The target is large ribosomal subunit protein bL12 from Holospora.

Target sequence: MDAKLLKIREQLDTLTILEVSALVKALESHWGVSAAAPVAMVAPGISTAGSAVEEQTEFKVILKSVGAKKLEVIKEIRAVTGLGLGEAKAASETPDFVVKSDISKADADKIAQKFKDIGAAVSVE

Starting nanobody (VHH), numbered sequentially rather than by an antibody scheme: QVQLQESGGGLVQAGGSLRLSCAVSGITVSSAFMYWYRQAPGKQRELVAIIDGGGSTDYADSAKGRFTISRDNTKNTVYLQMDNLKPEDTAVYYCNAGRGDGDYWGQGTQVTVSS

In silico complex, binder last:
């Protein structure tokens, strides 16, 4: 742990609840933010605080690798997205291409399985 | 060293047919994805047809039912048969080979379809 952070923690431990509340208000005013704001502003190293408490209801299917059957993957991208041939080829060559978004987990898993059946690697996030 | 040489372009009347050839050296056409692209004046380059190593094909909607991609493994050559040609098919047609270590392009062959 950074020595600066340890010293700050020790100083905060000496404060009463009222003093901490006043400090939070002052910091909010100074930085133009709210301490109650979602942890989306927090560094990635605080993953438990960065994990949204909300249950995820919308999912996306991300193409990670086309595998050995690139043309079949291109055809599947066209079927799912309606893209033209050139756009689907470009999509198959794009790192982490989002095939579909804002869909239920069941729909995302169904689409993901179609890609897996033809040898592609996908993720549902 | 991979080289691609297109031929077979020219002037044809609407409703006519042409067969383009792409002679390939340096790689085996059955081991690569082979593509036909075209670029009309003032337009972006457009993918027209694909043939994979296994012989499966796919076509742009503008070409489907009129164009046929094929290959001859003994001549190491890829073909694009273009039937029922329309003035909007006028373009420079390019052969392309895709491999994991890079893309290879031919110089292009001009196809002009008169009305």
């Amino acid at each position: 742990m950074d020595a600066k952070l340890l010293k700050i923690r020790e100083q905060l431990d000496t404060l009463t609840i009222l003093e901490v509340s006043a400090l939070v208000k002052a910091l909010e005013s100074h930085w133009g933010v709210s301490a109650a704001a979602p942890v989306a502003m927090v560094a990635p190293g605080i993953s438990t605080a960065g994990s949204a408490v909300e249950e995820q209801t919308e999912f996306k299917v991300i193409l990670k690798s086309v595998g050995a059957k690139k043309l079949e993957v291109i055809k599947e991208i066209r079927a799912v997205t309606g893209l033209g041939l050139g756009e689907a080829k470009a999509a198959s060559e794009t790192p982490d291409f989002v095939v579909k978004s804002d869909i239920s987990k069941a729909d995302a898993d169904k689409i993901a399985q179609k890609f897996k059946d033809i040898g592609a690697a996908v993720s549902v996030e | 060293q991979v080289q691609l040489q297109e031929s077979g372009g020219g002037l044809v009347q609407a409703g006519g047919s042409l067969r383009l050839s792409c002679a390939v050296s340096g790689i085996t056409v059955s081991s690569a994805f082979m593509y036909w692209y075209r670029q009309a004046p003032g337009k972006q380059r457009e993918l027209v047809a694909i043939i994979d190593g296994g012989g499966s094909t796919d076509y742009a909607d503008s070409a489907k039912g009129r164009f046929t991609i094929s290959r001859d493994n003994t001549k190491n050559t890829v073909y694009l048969q273009m039937d029922n040609l329309k003035p909007e098919d006028t373009a420079v047609y390019y052969c392309n080979a895709g491999r994991g270590d890079g893309d290879y392009w031919g110089q292009g062959t001009q196809v002009t379809v008169s009305s």

All structures and binding effects described here are computed predictions, and none has been measured.

## Design 1: T57→Y

What does T57→Y, in the binder's CDR2 loop, do to affinity for the target?

Result: It reduces predicted affinity, so the starting design remains the incumbent, the best so far. T57 makes a backbone hydrogen bond to target K75, whereas the tyrosine variant cannot be placed reliably. Tyrosine has the same backbone atoms, so its bulk may be disturbing how the loop sits.

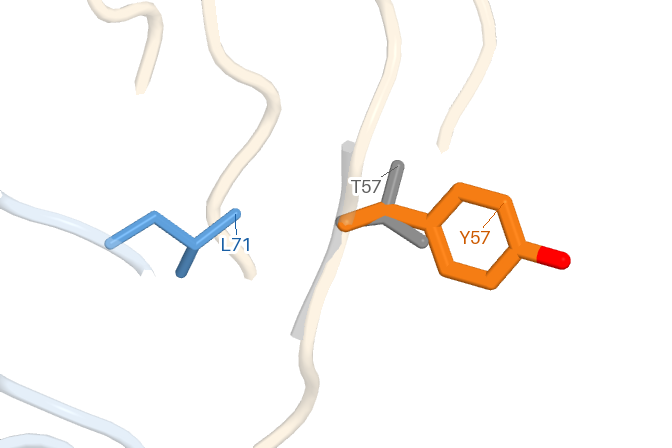
T57→Y near target L71, with the old side chain gray, the new one orange and the target blue. Only one of the repeated predictions is pictured each time, with dashes for its possible hydrogen bonds; a bond that most other predictions lack is treated as absent in the text.

## Design 2: D58→S

What is the expected binding outcome of D58→S in CDR2?

Result: Probably diminished binding, and the swap is discarded. D58 lies against target K75 and L85 and forms a salt bridge with target R78. With serine, no dependable binding arrangement emerges. Losing the negative charge that pairs with the arginine is a plausible cause.

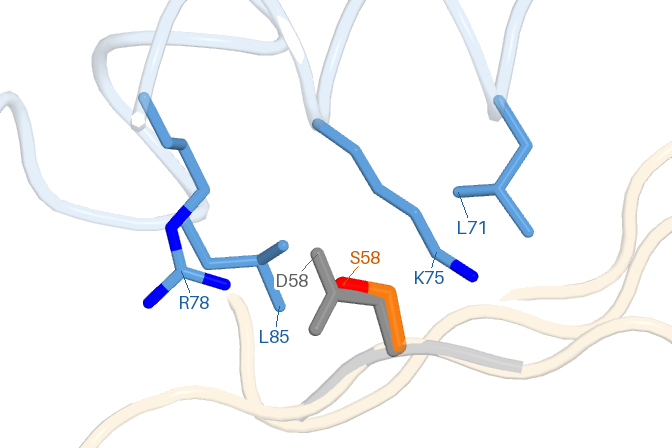
D58→S laid onto the incumbent's pose, with target L71, K75, R78 and L85.

## Design 3: I50→Y

Would dropping the CDR2 swap I50→Y from the panel mean missing a better binder?

Result: No, predicted binding declines sharply. I50 rests against target L71 and L85, a natural match of hydrophobic side chains. The variant's position on the target is uncertain, but a larger ring with a polar tip may fit these leucines poorly.

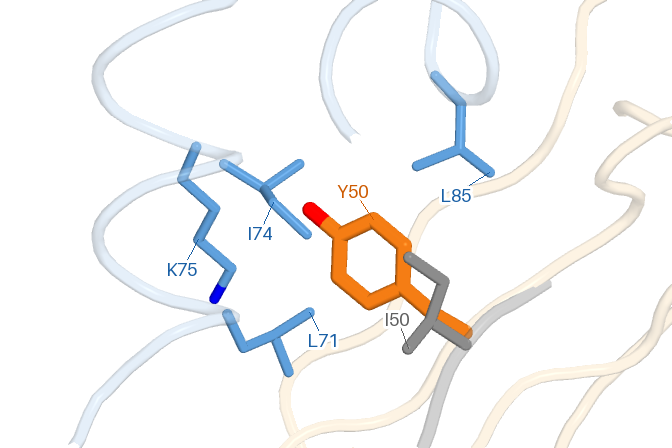
I50→Y with target L71, I74, K75 and L85.

## Design 4: F33→H

How does F33→H, in CDR1, affect affinity?

Result: It greatly reduces predicted affinity, and the incumbent stands. F33 contacts target K70 and L71, while the histidine variant has no trustworthy placement. Histidine keeps a ring but is more polar, which probably suits the leucine and the lysine's hydrocarbon stem less well.

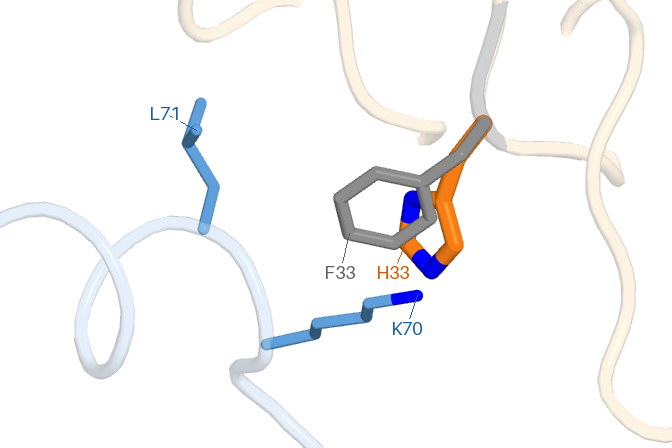
F33→H overlaid on the incumbent's pose, beside target K70 and L71.

## Design 5: D58→W

What binding outcome should we expect from D58→W in CDR2?

Result: Probably much weaker binding, so D58 stays. Tryptophan cannot reproduce the aspartate's salt bridge to target R78, and its large ring may crowd target K75 and L85. The modelled complex is too uncertain to confirm such crowding.

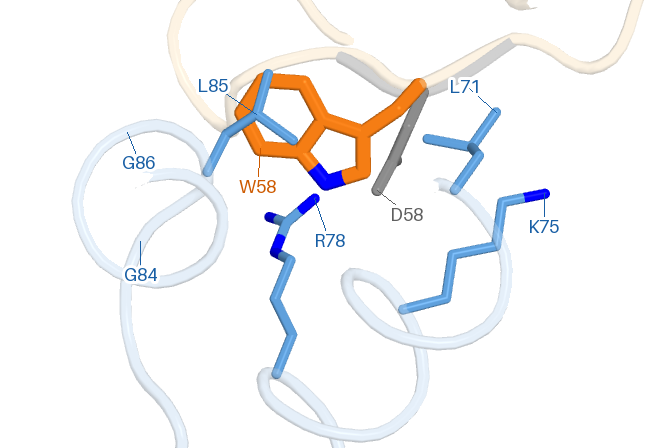
D58→W laid onto the incumbent's pose, with target L71, K75, R78, G84, L85 and G86.

## Design 6: D101→S

If we leave out D101→S, in CDR3, do we miss a better binder?

Result: No, binding is predicted to decline. D101 has no consistent contact with the target, yet the serine variant cannot be positioned with confidence. The contacts do not explain this loss.

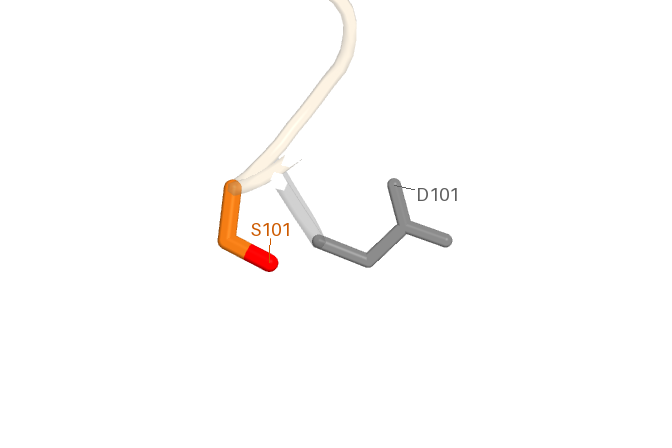
D101→S, with no target residue close enough to be drawn.

## Design 7: F33→M

What does the CDR1 swap F33→M do to affinity?

Result: It raises predicted affinity, and this design becomes the incumbent. M33 touches target K70 and L71, just as phenylalanine does. Since the partners are unchanged, the gain may come from fit: methionine remains nonpolar but can bend around its neighbors in ways a rigid ring cannot.

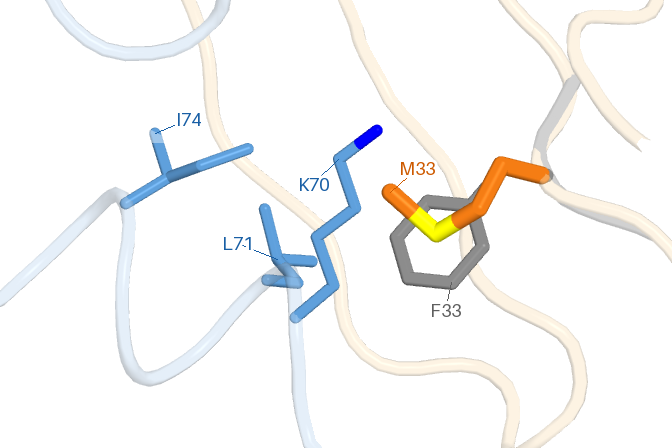
F33→M with target K70, L71 and I74.

## Design 8: T57→Y

With M33 now in the binder, what is the expected outcome of T57→Y in CDR2?

Result: Probably much weaker binding than the incumbent's, so T57 is retained. Its backbone hydrogen bond to target K75 again gives way to an unreliable complex. The improvement in CDR1 does not appear to make tyrosine acceptable here.

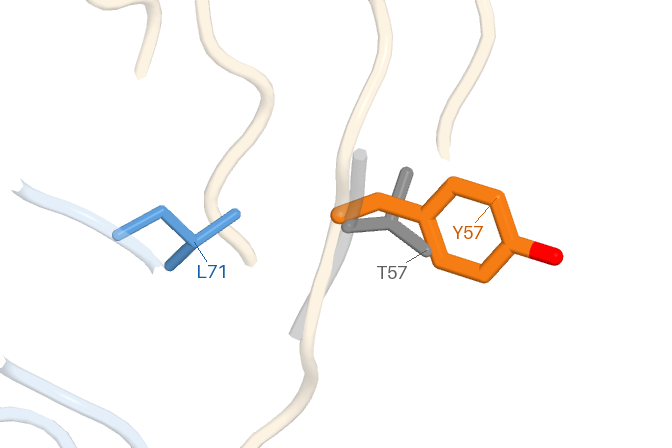
T57→Y overlaid on the incumbent's pose, near target L71.

## Design 9: T28→S

Would skipping T28→S, in CDR1, cost us a better binder?

Result: No, it is predicted to bind about the same, and the incumbent keeps T28. Neither residue engages the target steadily, which may be why removing a methyl group matters so little.

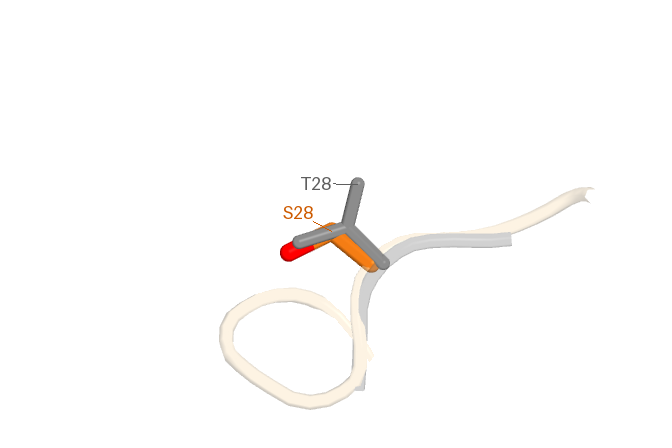
T28→S, with no target residue near enough to show.

## Design 10: D52→Y

What happens to affinity with D52→Y in CDR2?

Result: Predicted affinity falls steeply, and the swap is set aside. D52 sits against target L71, but the tyrosine variant finds no convincing binding position. Although an aromatic ring can pair well with leucine, this spot may need something smaller or negatively charged.

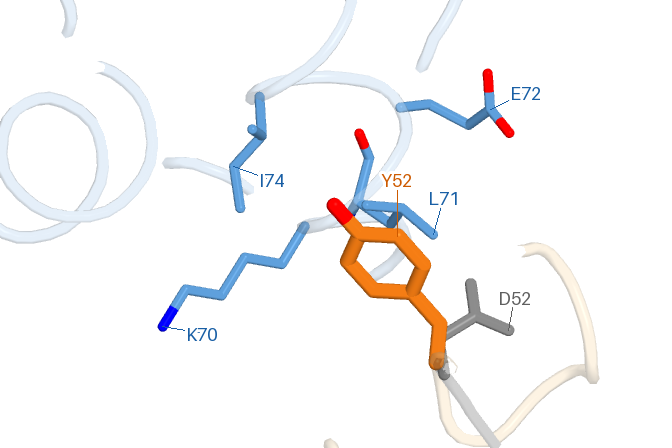
D52→Y laid onto the incumbent's pose, with target K70, L71, E72 and I74.

## Design 11: G98→D

What is the expected binding outcome of G98→D in CDR3?

Result: Probably improved binding, so D98 joins M33 in the new incumbent. Glycine makes no lasting target contact, whereas aspartate forms a salt bridge with target K70. It also comes close to the negatively charged target E93, but the attraction appears to outweigh that repulsion.

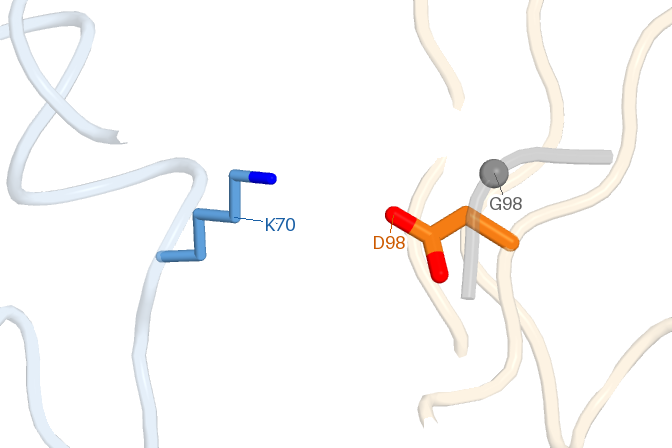
G98→D beside target K70.

## Design 12: D58→E

Would dropping the CDR2 swap D58→E mean missing a better binder?

Result: No, predicted binding is far weaker. E58 still touches target L85, but it loses the aspartate's contact with target K75 and bridges to target K89 instead of R78. Binder M33 also loses contact with target K70. Charge alone seems insufficient, as one extra methylene group may shift how the binder sits.

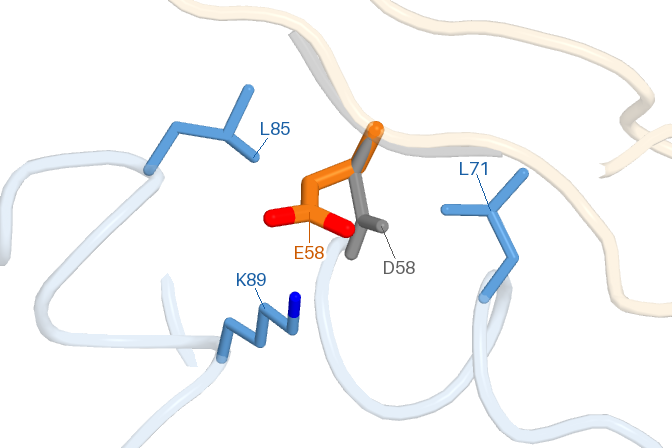
D58→E with target L71, L85 and K89, the old binder laid onto the new pose.

## Design 13: S56→R

What does S56→R, in CDR2, do to affinity?

Result: It leaves predicted affinity about where it is, and S56 stays. Serine only grazes target L71, E72 and K75, while arginine lies against E72 and forms a salt bridge with it. The cost of ordering a long side chain and shedding its water may cancel the benefit.

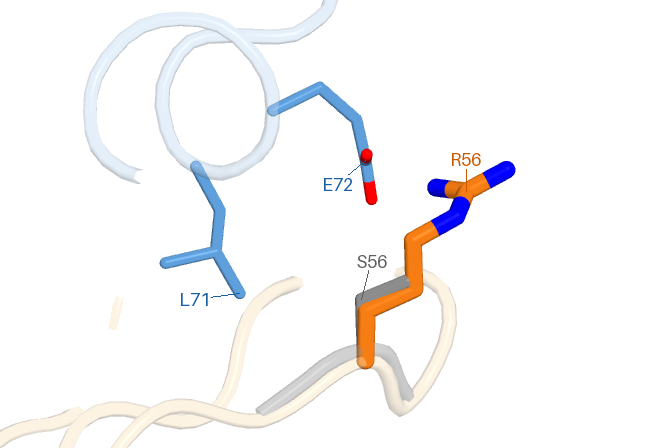
S56→R with target L71 and E72, the old binder overlaid on the new pose.

## Design 14: D58→R

What should we expect for binding from D58→R in CDR2?

Result: Probably greatly diminished binding, so the incumbent holds. R58 contacts target L71 and K75, giving up the aspartate's hold on target R78 and L85. It puts a positive charge beside K75, and binder T57 loses its backbone hydrogen bond to that lysine. Repulsion probably compounds the loss of the salt bridge.

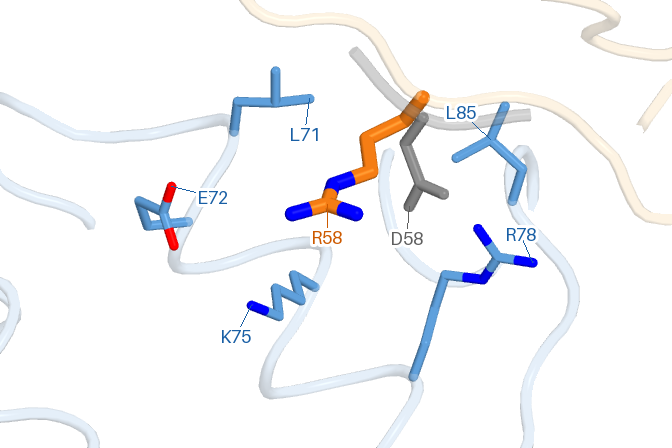
D58→R with target L71, E72, K75, R78 and L85.

## Design 15: D52→I

If the panel omits D52→I, in CDR2, does it lose a better binder?

Result: No, modelled binding drops sharply. Isoleucine touches target L71 just as aspartate does, so the contacts leave the loss unexplained. Together with the tyrosine result, it suggests that aspartate's compact shape or charge matters more here than added hydrophobic surface.

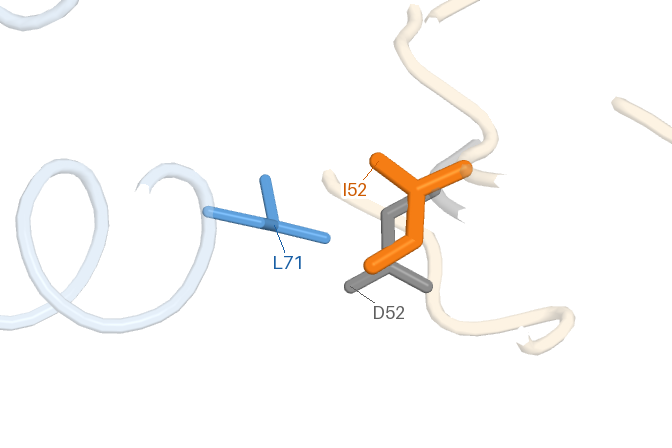
D52→I beside target L71.

## Design 16: M33→R

How does affinity respond to M33→R in CDR1?

Result: It is predicted to fall a long way, and M33 remains. Methionine nestles against target K70 and L71, while the arginine variant cannot be placed dependably. Arginine is flexible too, but may repel the lysine. As with histidine, the outcome points to a preference for nonpolar side chains.

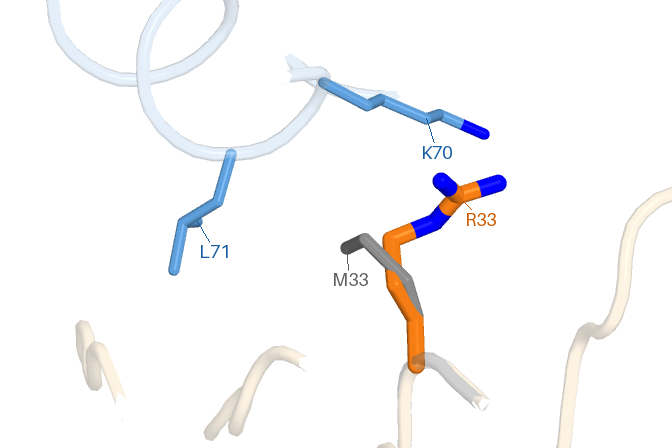
M33→R laid onto the incumbent's pose, with target K70 and L71.

## Design 17: S56→D

What is the expected binding outcome of S56→D in CDR2?

Result: Probably unchanged binding, so the swap is not carried forward. In place of serine's glancing contacts, aspartate rests on target L71 and forms a salt bridge with target K75, but also approaches the like-charged target E72. With oppositely charged target residues nearby, either charge at this position may bring offsetting effects.

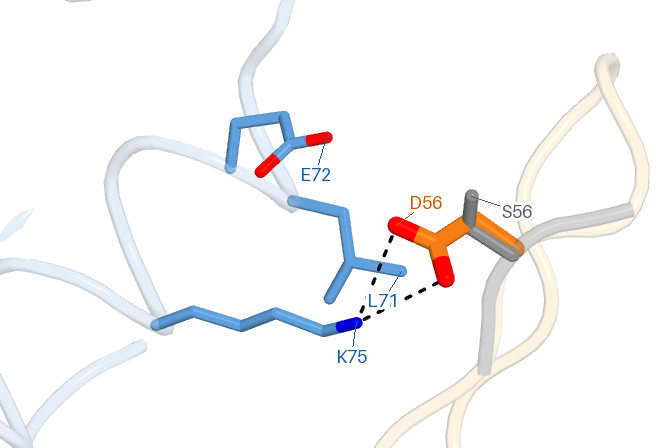
S56→D with target L71, E72 and K75.

## What the target wants

The best design overall carries F33→M and G98→D: QVQLQESGGGLVQAGGSLRLSCAVSGITVSSAMMYWYRQAPGKQRELVAIIDGGGSTDYADSAKGRFTISRDNTKNTVYLQMDNLKPEDTAVYYCNADRGDGDYWGQGTQVTVSS

It is predicted to bind far better than the starting nanobody, with moderate confidence in the modelled interface.

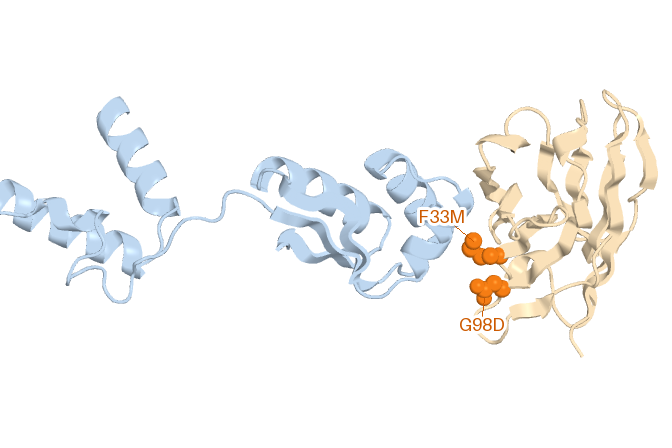
The final complex, with the target pale blue, the binder pale orange and the side chains from F33→M and G98→D as orange spheres.

The predictions favor a binder that covers L71 and L85 on the target's helices with nonpolar side chains and meets the nearby K70 and R78 with aspartates. On the binder, the nonpolar role suits isoleucine at 50 and methionine at 33, the best of the residues tried there. Aspartate is favored at 98, facing target K70, and at 58, facing target R78, where both length and charge appear to matter. The predictions also favor keeping binder D52, T57 and D101, though the reasons are less clear.

Other binder residues support the modelled interface but are untested: Y35 meets target K89, L47 covers target L85, G86 and K89, and Y59 and D61 engage target R78 through a backbone hydrogen bond and a salt bridge, respectively.

The predictions argue against tyrosine at binder positions 50, 52 and 57, isoleucine at 52, histidine or arginine at 33, and every replacement tried at 58, even glutamate. Positions 28 and 56 tolerate the swaps tried without gaining from them, and position 56 shows that an added salt bridge need not improve predicted binding.